The target is the recombination protein RecR from Phytoplasma mali.

Target sequence: MKNSPTVEKLIESFTLLPGVGKKTAERYTFFLINQKNKNKILYLSKHLKELVNNIKSCNICGYITEKNICNFCSDSQRDHSTIMIVADNRDVYCFEKINHYHGLYHILGGLIDFSRCIKPENLNFNSLKDRLKTIKEIIIATNSTLEGEITATYSKKFLKKYLKDEKIKITKLAYGIPIGLDFNYLDEKTLCNAINNRNNFKGENE

Starting binder sequence: SSDEELRDLRRRLRNLRRFLKQRQPFFTPEMDDAFRELARAGRPERRIAVRKLDLMAAHAYINADDVPDEGRRRRRELAEAIFRMVRALL

This is the structural model for those sequences.
Amino acid sequence: MKNSPTVEKLIESFTLLPGVGKKTAERYTFFLINQKNKNKILYLSKHLKELVNNIKSCNICGYITEKNICNFCSDSQRDHSTIMIVADNRDVYCFEKINHYHGLYHILGGLIDFSRCIKPENLNFNSLKDRLKTIKEIIIATNSTLEGEITATYSKKFLKKYLKDEKIKITKLAYGIPIGLDFNYLDEKTLCNAINNRNNFKGENE
Amino acid sequence: SSDEELRDLRRRLRNLRRFLKQRQPFFTPEMDDAFRELARAGRPERRIAVRKLDLMAAHAYINADDVPDEGRRRRRELAEAIFRMVRALL
Repeated sequence: MKNSPTVEKLIESFTLLPGVGKKTAERYTFFLINQKNKNKILYLSKHLKELVNNIKSCNICGYITEKNICNFCSDSQRDHSTIMIVADNRDVYCFEKINHYHGLYHILGGLIDFSRCIKPENLNFNSLKDRLKTIKEIIIATNSTLEGEITATYSKKFLKKYLKDEKIKITKLAYGIPIGLDFNYLDEKTLCNAINNRNNFKGENE
Repeated sequence: SSDEELRDLRRRLRNLRRFLKQRQPFFTPEMDDAFRELARAGRPERRIAVRKLDLMAAHAYINADDVPDEGRRRRRELAEAIFRMVRALL
């Protein structure tokens, strides 16, 4: 490799991003080197620095925020008796966009993956203990991947350990057949779950 | 050398399977089948077989909390041995 140390360090930095290998990182780095307008590069640098300095996790739920307590946990108009457990900050965005959920969130910061050494203690489970006193329902909203199912199972066991036989409802998102997907692309477990969790056929005129 | 690496990995897999089958009371026939399936798998099928073992080990680890001390330890030992093999295959 004949690049300067500055170039090599930036290439290495880009490989930290998911889906970015060495060739892609080189392409990004030389694109920036060839930019005539350095102000755009400086804005990128400034915003990365601001991300590091300004973004923190909500003290209650772990959602990304610039405050100590996020806008969801501080919003008195939300249903504070319901918590949805999600893996990631981006999951919150998905649920907020459909405007169908008005409870609070709890962000784990990932999914359990023992083979990659991501264990329950590496995730935001402990702070959940302090949130359980006034709750009527906890919705486990991890995805249908292997990691999501394992995390859902662990979440249920964790909650039952600390709920002290209270009548708090623990629910899990229903998994269904994706709209527009051929049944031939689904594995047996997905089809079994869809059959087992089938709903009454409802319509406007029922 | 990649053929040699594959043969070495398959040998380690078979040795682990036999050790676990002999020594671990919570090693199930379903796990045994999954190890044998992985041992037979060619490159296209290998990832599916590895994920199947990974899932079985993860469930064993989580369900260990349902049993008292020695059973818990043995279930976790079983799962962690499988996790180490899965990591080597990634």

Every structure and binding effect described here is computed, not measured.

## Round 1

Would mutating binder leucine 55 to tryptophan and alanine 58 to valine make a stronger or a weaker candidate? Stronger, the prediction suggests. The starting design has no reliable placement on RecR, but now, from helix 3, Trp55 rests against target Leu146, Glu149, Ile150 and Thr153, and Val58 meets Ile150. The larger side chains probably cover this mostly nonpolar patch better, though neither can take sole credit. This variant becomes the reference, the design that further mutations build on.

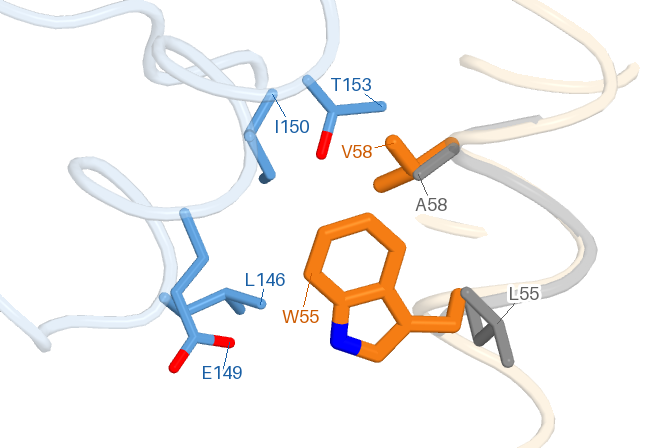
Leucine 55 to tryptophan and alanine 58 to valine, with old side chains gray, new ones orange, and target Leu146, Glu149, Ile150 and Thr153 blue. Dashes in these pictures mark polar contacts in a single prediction; a bond that most other predictions lack is treated as absent in the text.

## Round 2

Is binding preserved on changing binder arginine 51 to aspartate and tyrosine 61 to isoleucine? Yes, predicted binding is essentially preserved. Arg51 only grazes target Leu146, whereas Asp51 forms a salt bridge with target Lys156. Ile61 keeps the tyrosine's contact with target Phe114 but loses Pro120. The binder sits differently, and gains may offset losses. The reference stays.

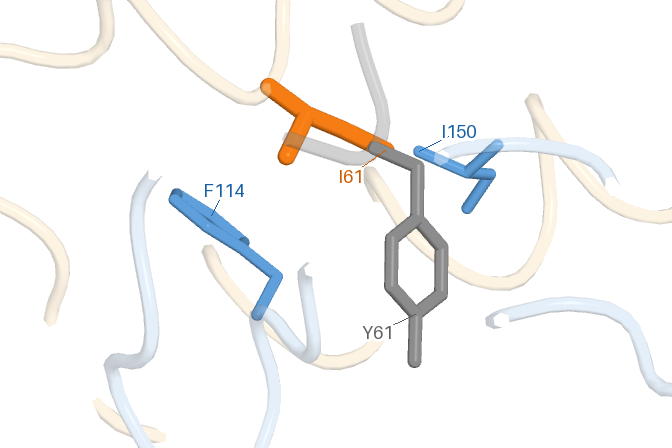
Tyrosine 61 to isoleucine, beside target Phe114 and Ile150.

## Round 3

Which direction does binding move with binder arginine 18 to serine and tryptophan 55 to valine? Sharply downward, as modelled. No dependable binding position remains. Arg18, in helix 1, has no stable contact to lose, so the likelier cause is that valine cannot span target Leu146 to Thr153 as tryptophan does.

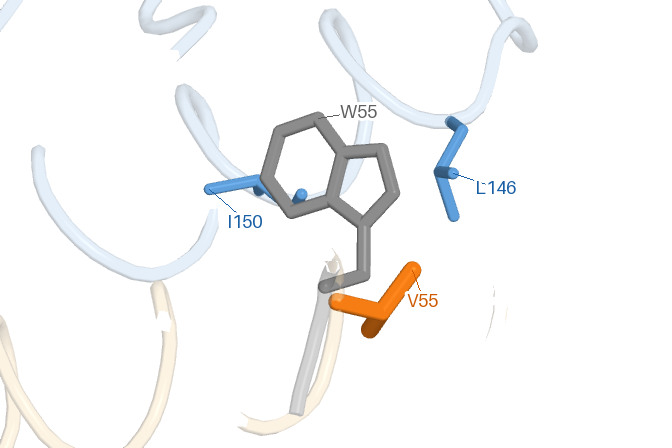
Tryptophan 55 to valine, near target Leu146 and Ile150.

## Round 4

Can I change binder aspartate 54 to asparagine and arginine 84 to glutamate without losing binding? No, binding is predicted to drop steeply. The placement becomes uncertain, although Asp54 only brushes target Leu146 in the reference and Arg84, in helix 4, has no steady partner. The contacts do not explain this loss.

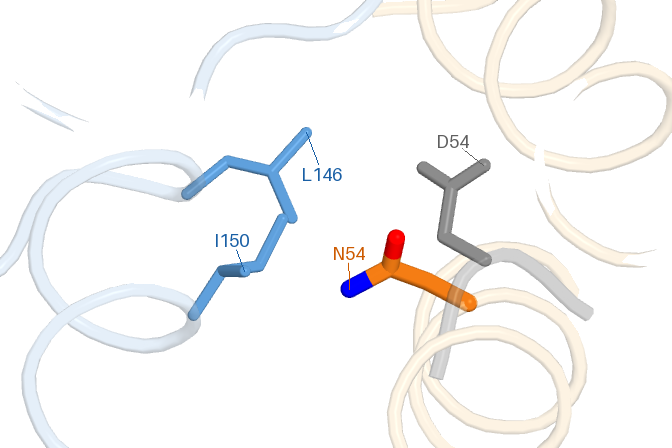
Aspartate 54 to asparagine, near target Leu146 and Ile150.

## Round 5

Would tryptophan 55 to valine with arginine 84 to aspartate make the binder stronger or weaker? Much weaker, by prediction. Valine again removes the broad ring lying against the target helix, and the binder finds no convincing position. The charge reversal at 84 may contribute, since round 4 also includes one.

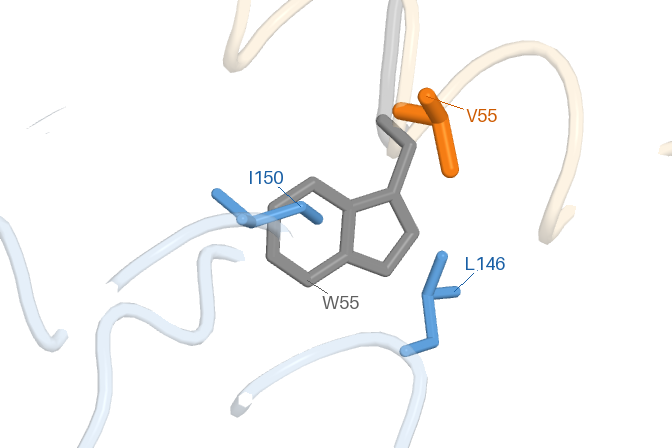
Tryptophan 55 to valine, with target Leu146 and Ile150.

## Round 6

Does binding survive binder aspartate 54 to alanine and isoleucine 62 to tyrosine? No, computed binding is greatly reduced. In the reference, Ile62 of helix 3 nestles against target Thr153, Tyr154 and Lys157, while Asp54 makes little contact. Tyrosine may be too bulky for that spot, but the variant yields no trustworthy complex to confirm it.

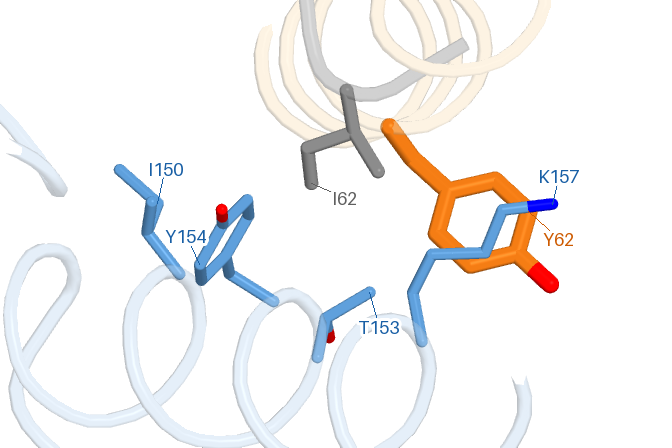
Isoleucine 62 to tyrosine, beside target Ile150, Thr153, Tyr154 and Lys157.

## Round 7

Which way does binding go with binder isoleucine 48 to glutamate and tryptophan 55 to arginine? Far downward, in the prediction. The binder loses its defined placement. Ile48, in helix 3, merely skims target Glu188, so suspicion falls on Arg55, whose flexible, charged side chain is probably a poor match for target Leu146 and Ile150.

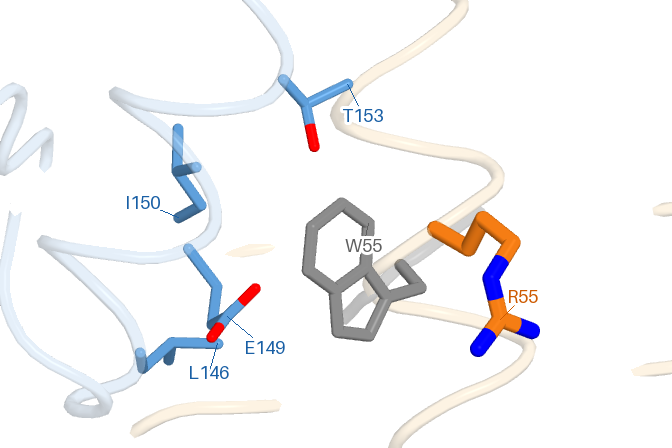
Tryptophan 55 to arginine, with target Leu146, Glu149, Ile150 and Thr153.

## Round 8

Can I order a binder with asparagine 63 to glutamine and arginine 87 to tyrosine without worry? No, expected binding falls heavily. In the reference, Asn63 lightly touches target Lys157, and Arg87 grazes target Ser115 and Leu146. Such marginal contacts leave it unclear why the variant no longer docks reliably.

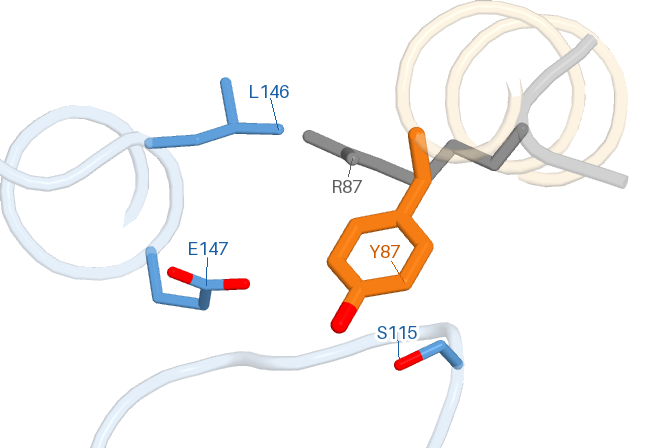
Arginine 87 to tyrosine, near target Ser115, Leu146 and Glu147.

## Round 9

Is the binder a stronger or a weaker candidate with tryptophan 55 to tyrosine and isoleucine 62 to aspartate? Far weaker, the calculation suggests. Tyrosine offers target Leu146 and Ile150 a smaller ring, and aspartate puts a charge where isoleucine lies against target Thr153 and Tyr154. Either could explain why no clear binding position emerges, despite the positive target Lys157 nearby.

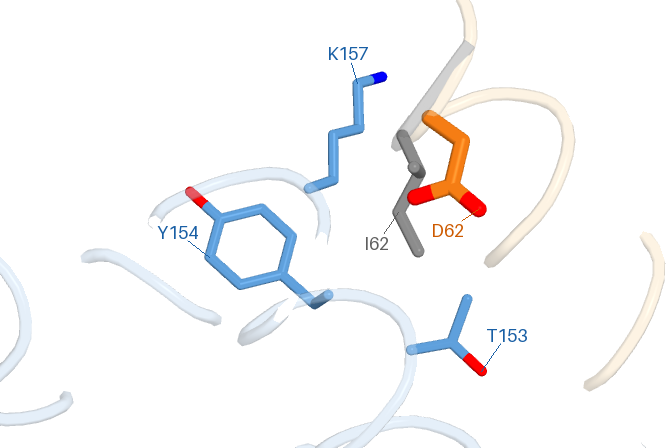
Isoleucine 62 to aspartate, beside target Thr153, Tyr154 and Lys157.

## Round 10

Is binding retained with binder tryptophan 55 to arginine and arginine 84 to glutamate? No, it is predicted to be much reduced. Both mutations have appeared in other pairs, and the binder again has no settled placement. Losing the tryptophan's packing around target Ile150 is a plausible cause, though Glu84 may share the blame.

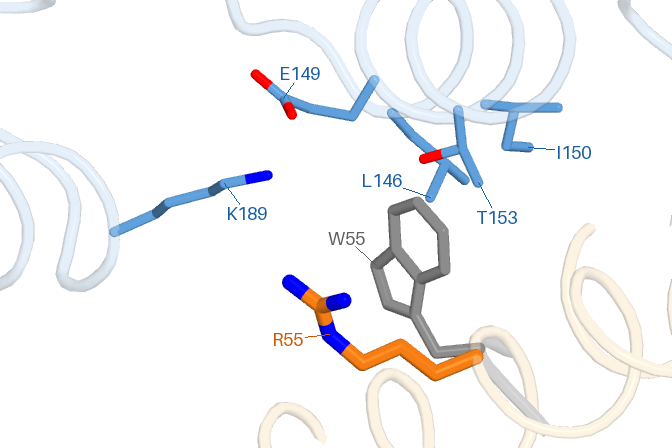
Tryptophan 55 to arginine, with target Leu146, Glu149, Ile150, Thr153 and Lys189.

## Round 11

Where does binding move with binder tryptophan 55 to leucine and asparagine 63 to glycine? Steeply downward, as computed. With the original leucine back, docking is uncertain even though Val58 remains, which suggests that position 55 needs size as well as nonpolar character. Glycine may also loosen helix 3, where Asn63 only brushes target Lys157.

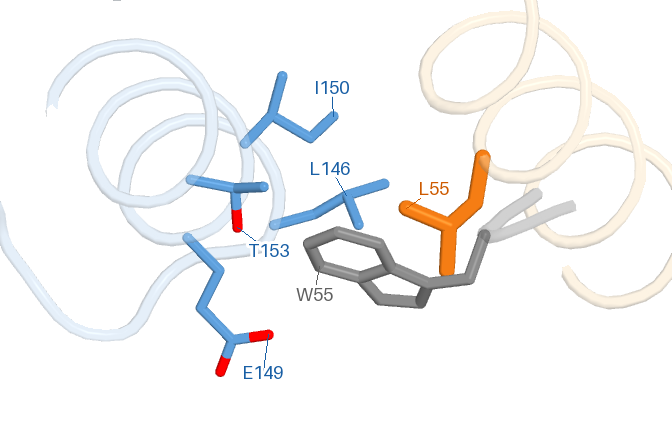
Tryptophan 55 to leucine, near target Leu146, Glu149, Ile150 and Thr153.

## Round 12

Can I safely mutate binder asparagine 63 to tyrosine and phenylalanine 83 to tyrosine? No, modelled binding drops sharply. In the reference, Phe83 of helix 4 lies against target Phe114 and Leu146, where an added hydroxyl could be costly to bury. A bulky Tyr63 near target Lys157 might also interfere, and no reliable complex is available to distinguish these ideas.

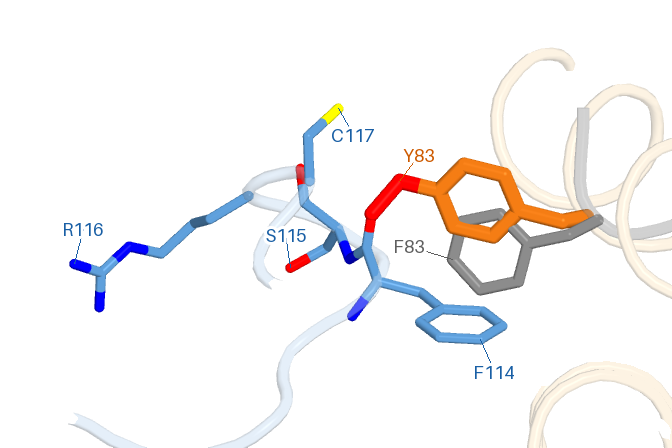
Phenylalanine 83 to tyrosine, with target Phe114, Ser115, Arg116 and Cys117.

## Round 13

Would binder arginine 76 to tryptophan and glutamate 80 to glutamine give a stronger or a weaker candidate? Much stronger, the prediction says. In helix 4, Arg76 and Glu80 give up salt bridges to target Glu121 and Lys119, respectively. Instead, Trp76 settles against a target loop at Ile112, Phe114, Cys117, Ile118 and Lys119, and Gln80 hydrogen-bonds to the backbone of target Phe114.

Elsewhere, binder Ala79 gains contact with target Phe114, and binder Arg84 meets target Ser115 and bonds to its backbone, while binder Asp66 loses a salt bridge to target Lys157. Close packing and backbone bonds appear to suit this loop better than charge pairs, which compete with water. Both mutations enter the new reference.

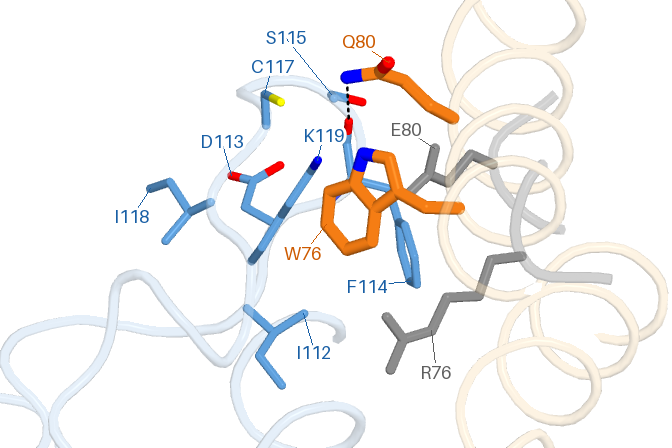
Arginine 76 to tryptophan and glutamate 80 to glutamine, with target residues including Ile112, Phe114, Cys117, Ile118 and Lys119.

## Round 14

Is binding preserved with binder isoleucine 48 to glutamate and aspartate 54 to phenylalanine? Preserved and improved, according to the prediction. Position 48 has no steady contact before or after. Where Asp54 only grazes target Leu146, Phe54 presses against target Phe114, Leu146 and Ile150. The ring probably matters more than removing the charge, since the pairs containing asparagine or alanine here fare badly.

Binder Phe83 also trades target Ile150 for Ser115, binder Tyr61 leaves target Phe114, and binder Arg84 loses its backbone bond. The reference now takes both mutations.

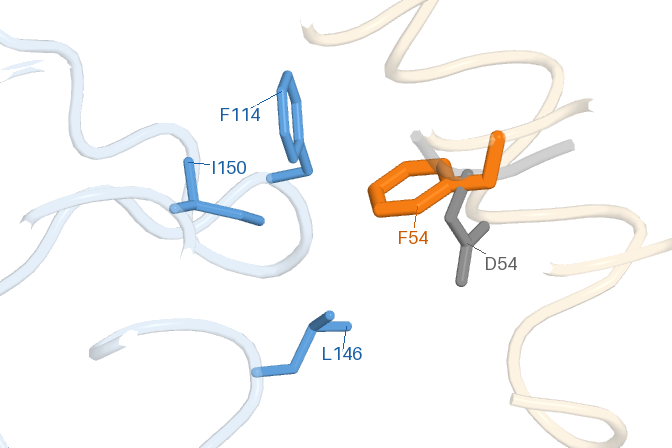
Aspartate 54 to phenylalanine, beside target Phe114, Leu146 and Ile150.

## Round 15

Which direction does binding take with binder isoleucine 62 to valine and glutamine 80 to alanine? A long way downward, as modelled. Val62 keeps target Tyr154 and Lys157 but no longer reaches Thr153. Ala80 still touches target Phe114 but cannot hydrogen-bond to its backbone, and binder Arg51 loses a salt bridge to target Glu149. New hydrogen bonds from binder Asn63 and Asp65 to target Lys157 and Tyr154 apparently do not compensate. Either shortened side chain could be responsible, and the reference stays.

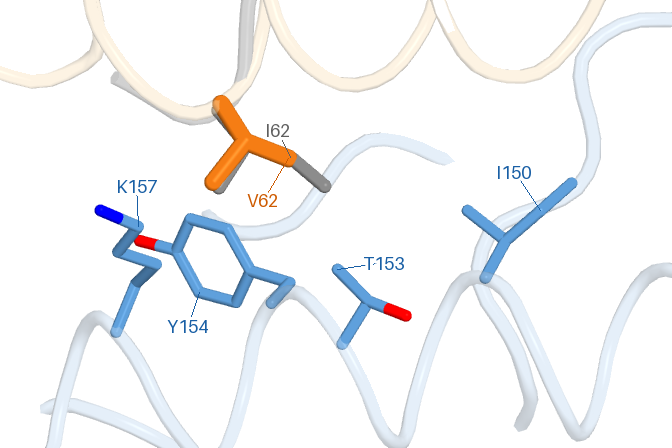
Isoleucine 62 to valine, with target Ile150, Thr153, Tyr154 and Lys157.

## What the predictions favor

The best design is the reference from round 14, carrying Glu48, Phe54, Trp55, Val58, Trp76 and Gln80. It is predicted to bind far better than the start, with moderate confidence in its interface.

Final binder sequence: SSDEELRDLRRRLRNLRRFLKQRQPFFTPEMDDAFRELARAGRPERREAVRKLFWMAVHAYINADDVPDEGRRRRWELAQAIFRMVRALL

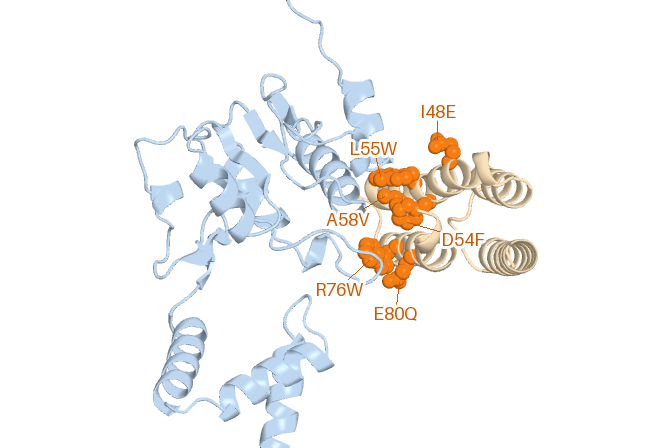
The final complex, with the target pale blue, the binder pale orange and side chains that differ from the start as orange spheres.

The predictions favor large nonpolar side chains on binder helices 3 and 4, covering both the target's Phe114 loop and its helical face from Leu146 to Lys157. Against that helix, they favor tryptophan at binder position 55 and isoleucine at 62, with Arg51 pairing with target Glu149. Binder Phe54, Val58 and Phe83 bridge helix and loop. On the loop side, they favor a broad ring at binder position 76 and a neutral hydrogen-bonding glutamine at 80, supported by Ala79 and by Tyr61 against target Pro120.

They disfavor smaller or charged replacements for binder Trp55, and tyrosine, aspartate or valine at 62. Variants with alanine at 80, tyrosine at 83, an acid at 84 or a replacement for Asn63 also fare poorly. Because the mutations all come in pairs, these preferences at single positions remain inferences.